# Reading a minibinder's interface with HydD

The surface covered here, on the hydrogenase maturation protease HydD, consists of an exposed β-strand, the short helix and loop that follow it, and the face of a longer helix alongside. The binder is a 65-residue miniprotein built from β-strands.

Target sequence: MKILILGIGNVLFGDEGIGVHLANYLDEKYNFISDEHTVDVVDGGTLAQILIPIITDYDRVLLIDCVNVLDGDIGDVYSFDFDAVPDFITWQGSAHEVEMLQTLQMIEMLGDLPPVKIVGVIPYVIGEDTTFTITNEVLEASKTMEHSIINYLKDLKVETTLKNSGAILQEVARTSYLRGTQWY

Starting binder: GKKTRSLTVEVFKKNKDNPEDKGTWTRIVFDLEIDDDGEKTLKGIRIYRLTEDYNVLSESAVRFQ

Predicted structure:
Amino acid sequence: MKILILGIGNVLFGDEGIGVHLANYLDEKYNFISDEHTVDVVDGGTLAQILIPIITDYDRVLLIDCVNVLDGDIGDVYSFDFDAVPDFITWQGSAHEVEMLQTLQMIEMLGDLPPVKIVGVIPYVIGEDTTFTITNEVLEASKTMEHSIINYLKDLKVETTLKNSGAILQEVARTSYLRGTQWY
Amino acid sequence: GKKTRSLTVEVFKKNKDNPEDKGTWTRIVFDLEIDDDGEKTLKGIRIYRLTEDYNVLSESAVRFQ
Repeated sequence: MKILILGIGNVLFGDEGIGVHLANYLDEKYNFISDEHTVDVVDGGTLAQILIPIITDYDRVLLIDCVNVLDGDIGDVYSFDFDAVPDFITWQGSAHEVEMLQTLQMIEMLGDLPPVKIVGVIPYVIGEDTTFTITNEVLEASKTMEHSIINYLKDLKVETTLKNSGAILQEVARTSYLRGTQWY
Repeated sequence: GKKTRSLTVEVFKKNKDNPEDKGTWTRIVFDLEIDDDGEKTLKGIRIYRLTEDYNVLSESAVRFQ
């Protein structure tokens, strides 16, 4: 199987970039090894329409993003099958016209959507300034997100081994301007 | 025949009042039955409370007829 780890978010707005930052962090920190499967890690940025041909080329997709949940707390972590998404969970992407949820629903209506697992966190939303700094709440939550992602891969018989034990998530976020992530 | 499928939602919450408490998962499992036409029927809901490391703290279930 071809397995995609897809990071979604806007790296200019702190915690709202966590999907991209965590995806890049995991790719720096780990090797993903399987006899039968390949794992690709993709920085998806904020433009969901560009991702349609990418998503449809995979057999399994793990999507990392923020979520917006009524009465939820900053740093709460959600892990769910896309087909099980309750109405109270919403994704808010960047200021772009297309939301990731609407894009996934469109692919599903066309019959081309692979199984999608979402791992999300409730972010601190900033309103006035840009930053690459992730809040302490979401940094702590990222450890739980990482654990959930490793278990997802293990359930698909993908081994995760350390490649770089010195990887630091906040440093990955701070240097994101060097990687060509699409900014808005 | 009919096939079965399970869909899962998990929520992790930290205990804000006790920093030493690493937090817990609530796992909700929707057990579905899928007929030959692809129609899905919800047959049950299982609810688990889990430790950070996925050890079961409690379990409950509801089955529908």

All structures are computed, and every effect on binding is a judgment from a predicted interface rather than a measurement.

The binder's first strand pairs with target residues Val77 to Asp81, while its Trp25 and Tyr54 lie against the longer helix. Each round makes one or more replacements in the reference, the best binder so far, beginning with the starting design.

## Round 1: Leu7Phe, Glu10His, Lys13Pro, Asp53Glu

Once these replacements are introduced, the predicted interaction weakens, and they are dropped. In the reference, Leu7 rests on target Asp81, Asp83 and Ala84, Glu10 pairs its backbone with target Ser79, Lys13 forms a salt bridge with target Asp76, and Asp53 grazes target His147. The variant cannot be placed reliably. Proline removes a charge and suits strands poorly, but its share of the loss is unknown.

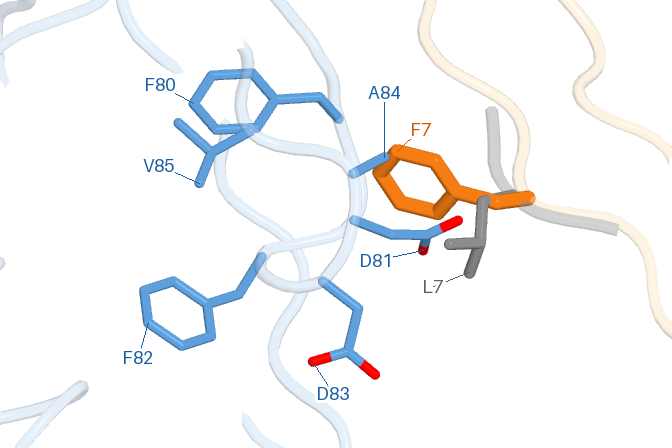
Leu7Phe laid onto the earlier pose near target Asp81, Asp83 and Ala84, with the old side chain gray, the new one orange and target residues blue. In every panel, a dashed line is a polar contact in that particular model; the discussion ignores those that don't recur across predictions.

## Round 2: Glu52Tyr

One would expect the Glu52Tyr variant to bind more tightly, and it becomes the reference. In this binder loop, glutamate only brushes target His147. Tyrosine packs against target Thr144 and His147, and the backbones of the interface gain support as its main chain and the neighboring Asp53 each hydrogen-bond to His147. The broad ring probably covers the helix face better than a flexible, charged side chain does.

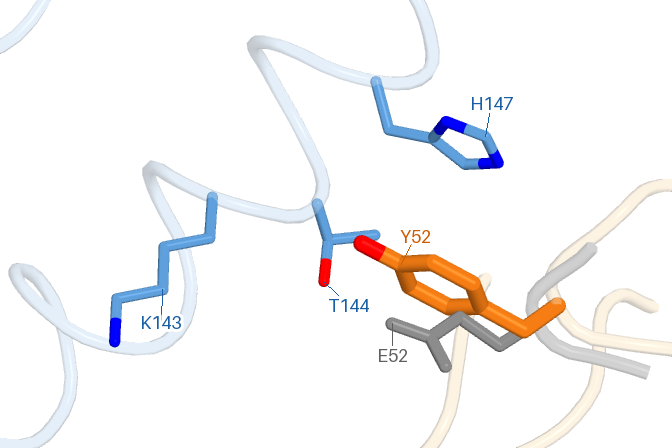
Glu52Tyr beside target Lys143, Thr144 and His147.

## Round 3: Gln65Asn

With Gln65Asn, predicted binding stays put, so glutamine remains. Neither amide makes lasting contact from the binder's C-terminus. Elsewhere, binder Lys13 stops packing on target Asp76, at no evident cost.

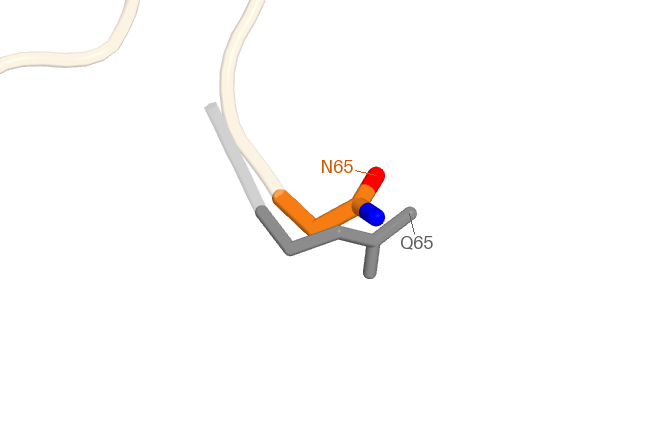
Gln65Asn, with no target residue close enough to draw.

## Round 4: Val9Ala, Val11Ala, Lys13Arg, Tyr54His

This variant's computed binding is far weaker than the reference's, and it is set aside. Val9 normally packs on target Phe80 and Phe88, Val11 on target Tyr78, and Tyr54 on target His147 and Asn151, while Lys13 pairs with target Asp76. No dependable pose emerges. Alanine offers less nonpolar surface and favors strands less than valine, a plausible cause, though no replacement is isolated.

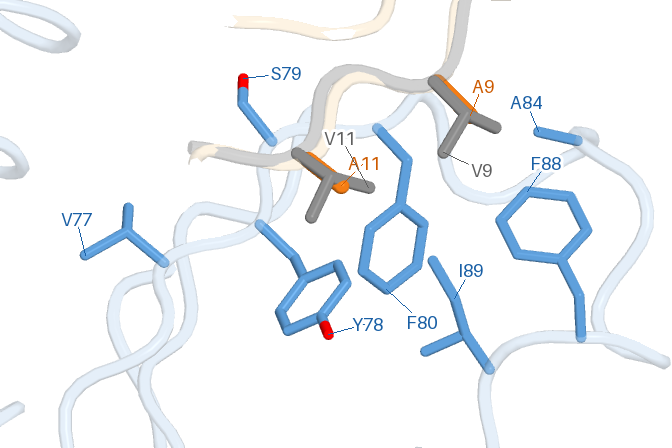
Val9Ala and Val11Ala near target Tyr78, Phe80, Phe88 and Ile89.

## Round 5: Trp25Ala

The Trp25Ala variant is predicted to engage the target far less strongly, so tryptophan stays. From the binder's second strand, its large ring packs on target Thr144 and Ser148. With alanine, the complex has no trustworthy model. A methyl group presumably cannot reach across to the helix, and the binder's own fold may suffer too.

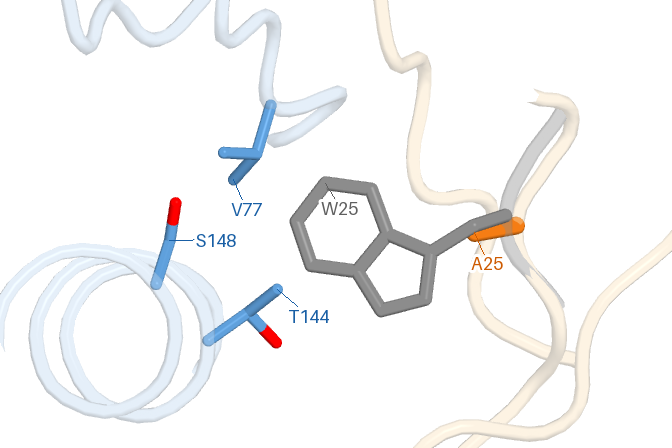
Trp25Ala facing target Val77, Thr144 and Ser148.

## Round 6: Arg5Leu

Arg5Leu likely leaves complex formation unaffected, according to the prediction, and is not adopted. Early in the first strand, arginine packs against target Asp83 and forms a salt bridge with it, whereas leucine makes no persistent contact. That ion pair seems dispensable, perhaps because water competes for both charges.

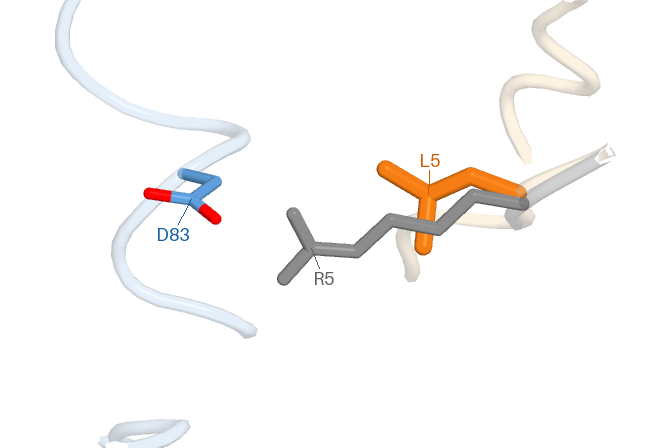
Arg5Leu near target Asp83.

## Round 7: Phe12Val

Once Phe12Val is introduced, the modelled interaction weakens, and phenylalanine is retained. Both residues pair their backbone with target Val77 and pack on target Thr144, and the variant even adds a hydrogen bond from binder Lys14's backbone to target Asp76. The contacts alone do not explain the loss; valine may fill the space between strand and helix less well.

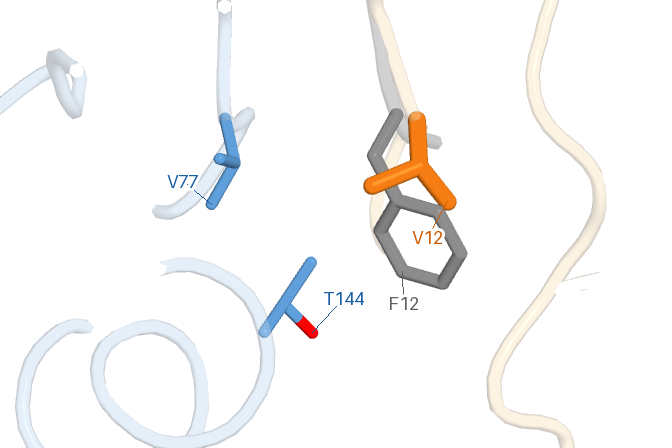
Phe12Val beside target Val77 and Thr144.

## Round 8: Glu10Arg

One would expect the Glu10Arg variant to bind far more weakly, so it goes no further. Arginine preserves the backbone pairing with target Ser79, but binder Thr8 loses its hydrogen bonds to target Asp81. The replacement appears to loosen the strand pairing a short distance away, although the mechanism is unclear.

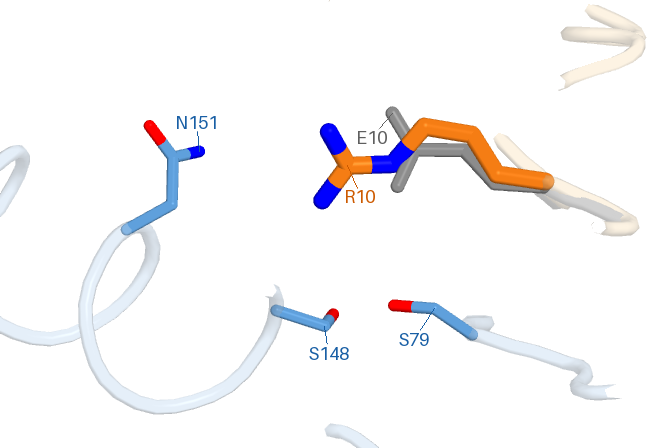
Glu10Arg with target Ser79, Ser148 and Asn151.

## Round 9: Lys40Arg

With Lys40Arg, predicted binding goes up, and this variant becomes the reference. Lysine, on the binder's third strand, has no stable partner. Arginine hydrogen-bonds to the backbone of target Asp83 and forms a salt bridge with target Asp87. The charge is unchanged, so the gain probably comes from the guanidinium group, which reaches farther and donates hydrogen bonds in several directions.

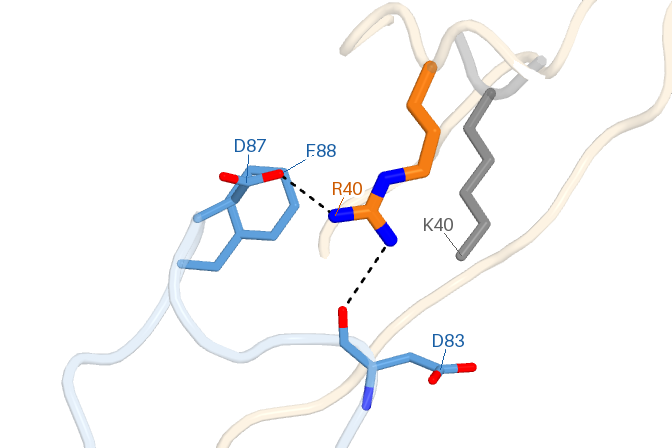
Lys40Arg near target Asp83, Asp87 and Phe88.

## Round 10: Phe12Met, Lys14Leu, Lys16Phe, Tyr54Arg

For this variant, computed binding is far weaker than the reference's, and nothing is kept. The replacements remove the rings that sit on the target helix, Phe12 at Thr144 and Tyr54 at His147 and Asn151. They also remove Lys16's salt bridge to target Asp73 and Lys14's glancing contact with target Glu140. The variant has no reliable placement, and blame cannot be apportioned.

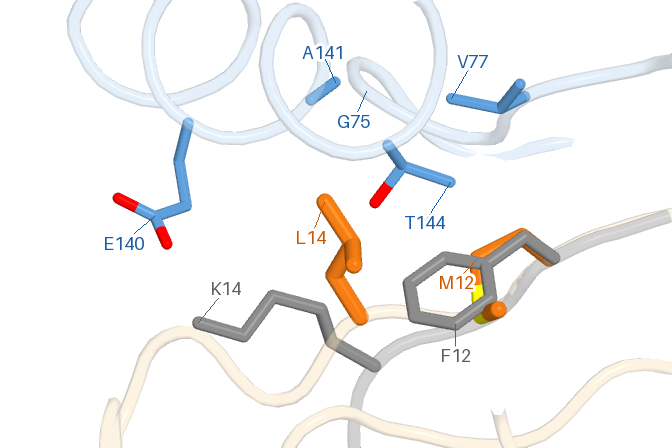
Phe12Met and Lys14Leu near target Val77, Glu140 and Thr144.

## Round 11: Leu7Met, Glu10Phe, Phe12Trp, Tyr54Asn

This variant is predicted to engage the target far less strongly and is discarded. Met7 keeps target Ala84 but loses Asp83 and Phe88, Phe10 retains only backbone pairing with target Ser79, and Asn54 lets go of the helix. Binder Thr8 again loses target Asp81, and binder Trp25 loses target Ser148. Trp12 adds packing on target Val77 and Ala141, and binder Lys13 gains a salt bridge to target Asp73, apparently without compensating.

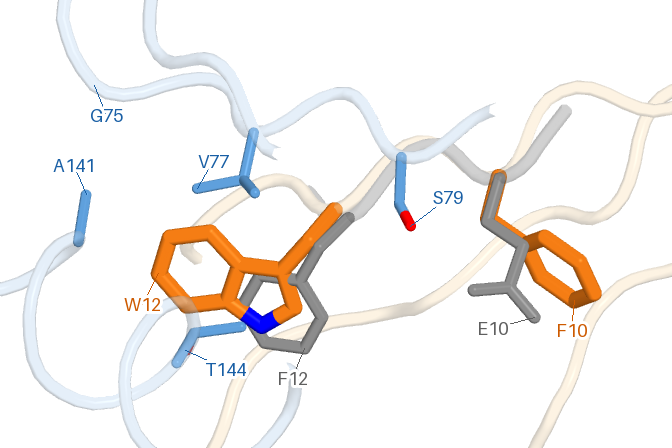
Phe12Trp and Glu10Phe near target Val77, Ser79, Ala141 and Thr144.

## Round 12: Leu7Tyr, Glu10Asp, Phe30Glu, Asp53Ser

Together these replacements likely disfavor complex formation, by a large predicted margin, and the reference stands. Tyr7 trades target Asp83 and Phe88 for Val85 and Pro86. Glu30 still touches target Phe88 and adds contacts with Pro86 and the backbone of Asp87, but it puts a charge where two aromatic rings met. Ser53 loses the hydrogen bond to target His147.

Asp10 holds its backbone pairing with target Ser79, yet binder Thr8 once more detaches from target Asp81. Preserving the negative charge at position 10 does not secure that pairing, at least in this combination.

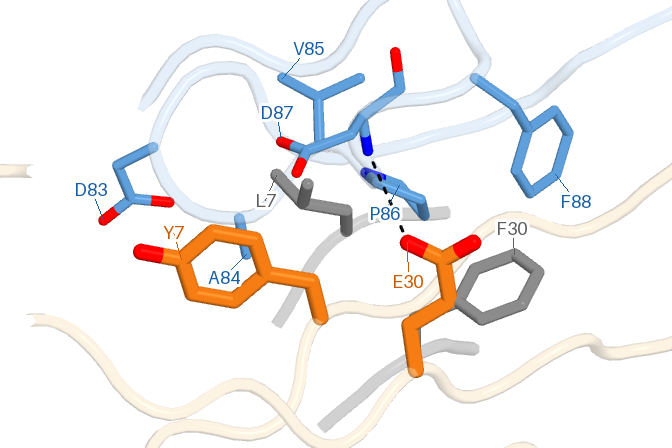
Leu7Tyr and Phe30Glu near target Ala84, Pro86, Asp87 and Phe88, with the old binder laid onto the new pose.

## Round 13: Glu59Lys

Once Glu59Lys is introduced, the predicted interaction persists essentially unaltered, so glutamate stays. Neither residue holds the target from this fourth-strand position. Binder Lys16 loses its salt bridge to target Asp73, suggesting that this pair contributes little.

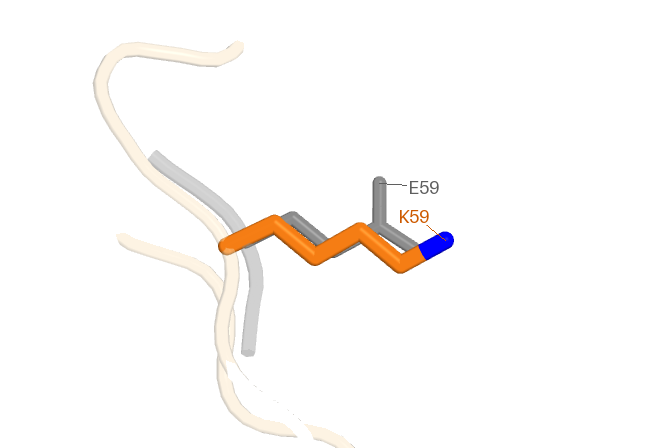
Glu59Lys, with no target residue within drawing range.

## Round 14: Ser6Ala, Ile28Thr, Thr51Asp, Ser58Glu

One would expect this variant to bind more tightly, and all four replacements enter the reference. Position 6 just skims target Asp81 before and after, and the others make no sustained contact. The contacts do not account for the gain. An effect on the binder's own fold is possible, but no single replacement can be credited.

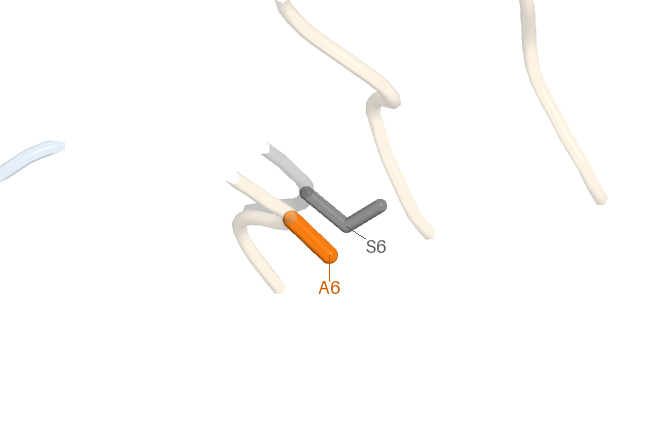
Ser6Ala, with no target residue near enough to show.

## Round 15: Leu7Val, Phe12Tyr, Phe30Leu, Tyr54Leu

With this set, predicted binding goes down sharply, and it is rejected. Val7 no longer reaches target Phe88, nor does binder Leu42, although Leu30 still does. Tyr12 adds packing on target Val77, while Leu54 keeps target Asn151 but loses His147. Binder Tyr52 swaps its hydrogen bond to target His147 for one to Thr144. Thinner coverage of both Phe88 and the helix is a plausible explanation.

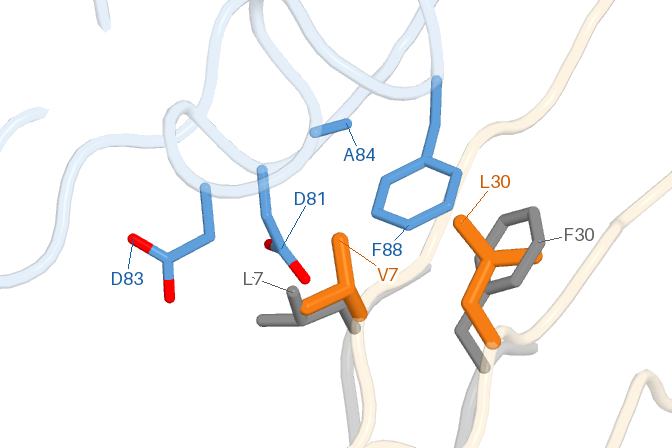
Leu7Val and Phe30Leu near target Asp83, Ala84 and Phe88.

## Round 16: Leu7Phe

For Leu7Phe alone, computed binding is far weaker than the reference's, so leucine remains. Leucine touches target Asp83, Ala84 and Phe88, whereas phenylalanine keeps only Ala84. Binder Leu32 also loses target Phe88, Glu10 stops packing on target Ser79, and Lys14 loses its salt bridge to target Glu140. Since smaller and larger replacements alike miss Phe88, this site probably selects for shape as well as hydrophobicity.

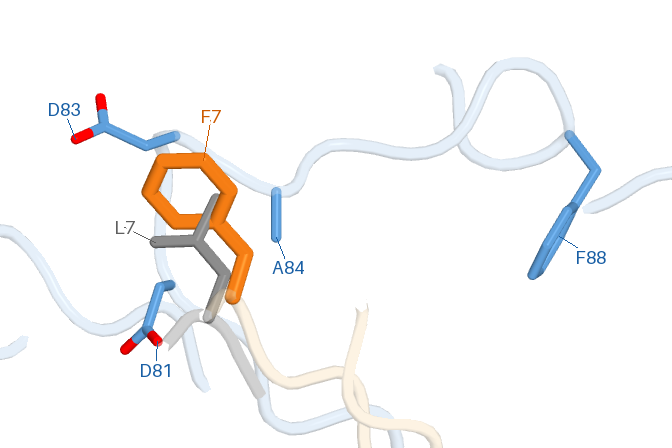
Leu7Phe beside target Asp83, Ala84 and Phe88.

## Round 17: Leu7Thr, Pro19Glu, Arg40Lys, Tyr52Glu

This variant is predicted to engage the target far less strongly and is not kept. Thr7 only grazes the target around Asp83 and Ala84, and binder Phe30 and Leu32 lose target Phe88. Lys40 and Glu52 undo earlier gains, barely reaching target Asp83 and His147 respectively. Position 19 stays out of contact.

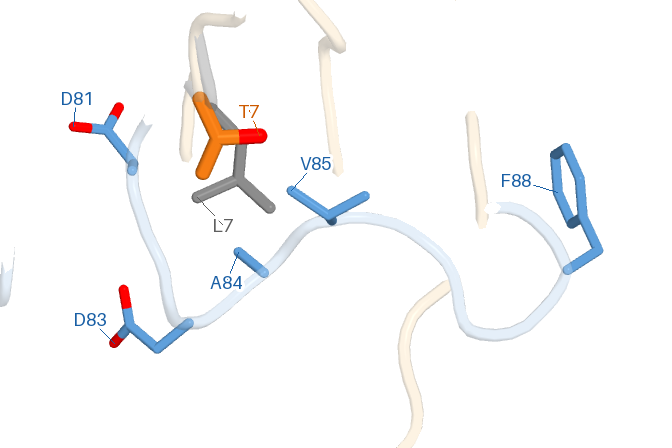
Leu7Thr near target Asp83, Ala84, Val85 and Phe88.

## What the predictions favor

The best design overall comes from round 14 and carries Ser6Ala, Ile28Thr, Lys40Arg, Thr51Asp, Glu52Tyr and Ser58Glu. Its interface is modelled with confidence, and it is predicted to bind far better than the starting design.

Final binder: GKKTRALTVEVFKKNKDNPEDKGTWTRTVFDLEIDDDGERTLKGIRIYRLDYDYNVLEESAVRFQ

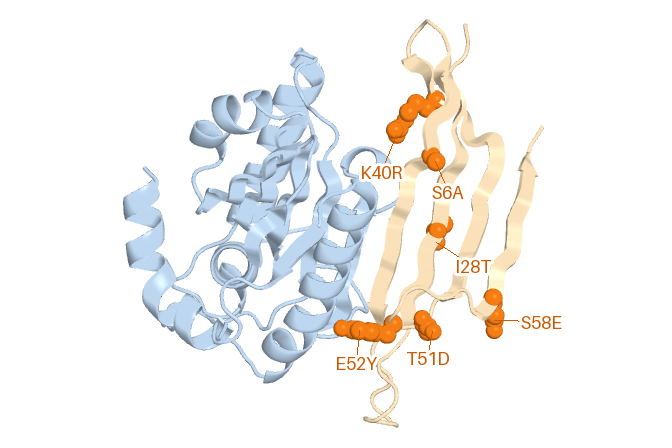
The final complex, with the target pale blue, the binder pale orange and side chains that differ from the start as orange spheres.

Along the target's strand, the predictions favor unbroken backbone pairing of binder Thr8, Glu10 and Phe12 with Asp81, Ser79 and Val77. Glutamate is preferred at position 10. Binder Val9 and Val11 supply nonpolar packing on target Phe80 and Tyr78, though neither is tested alone.

On the target's long helix, they favor aromatic side chains: binder Phe12, Trp25 and Tyr52, each supported by a single replacement, and less certainly Tyr54. Target Phe88 is best served by a nonpolar cluster of binder Leu7, Phe30, Leu32 and Leu42, with Arg40 nearby to engage target Asp87 and the backbone of Asp83.

The salt bridges from binder Arg5 and Lys16 appear expendable, and positions 59 and 65 tolerate the changes tried. The predictions argue against shrinking the rings that face the helix, reshaping Leu7, or accepting new contacts at the expense of the strand pairing.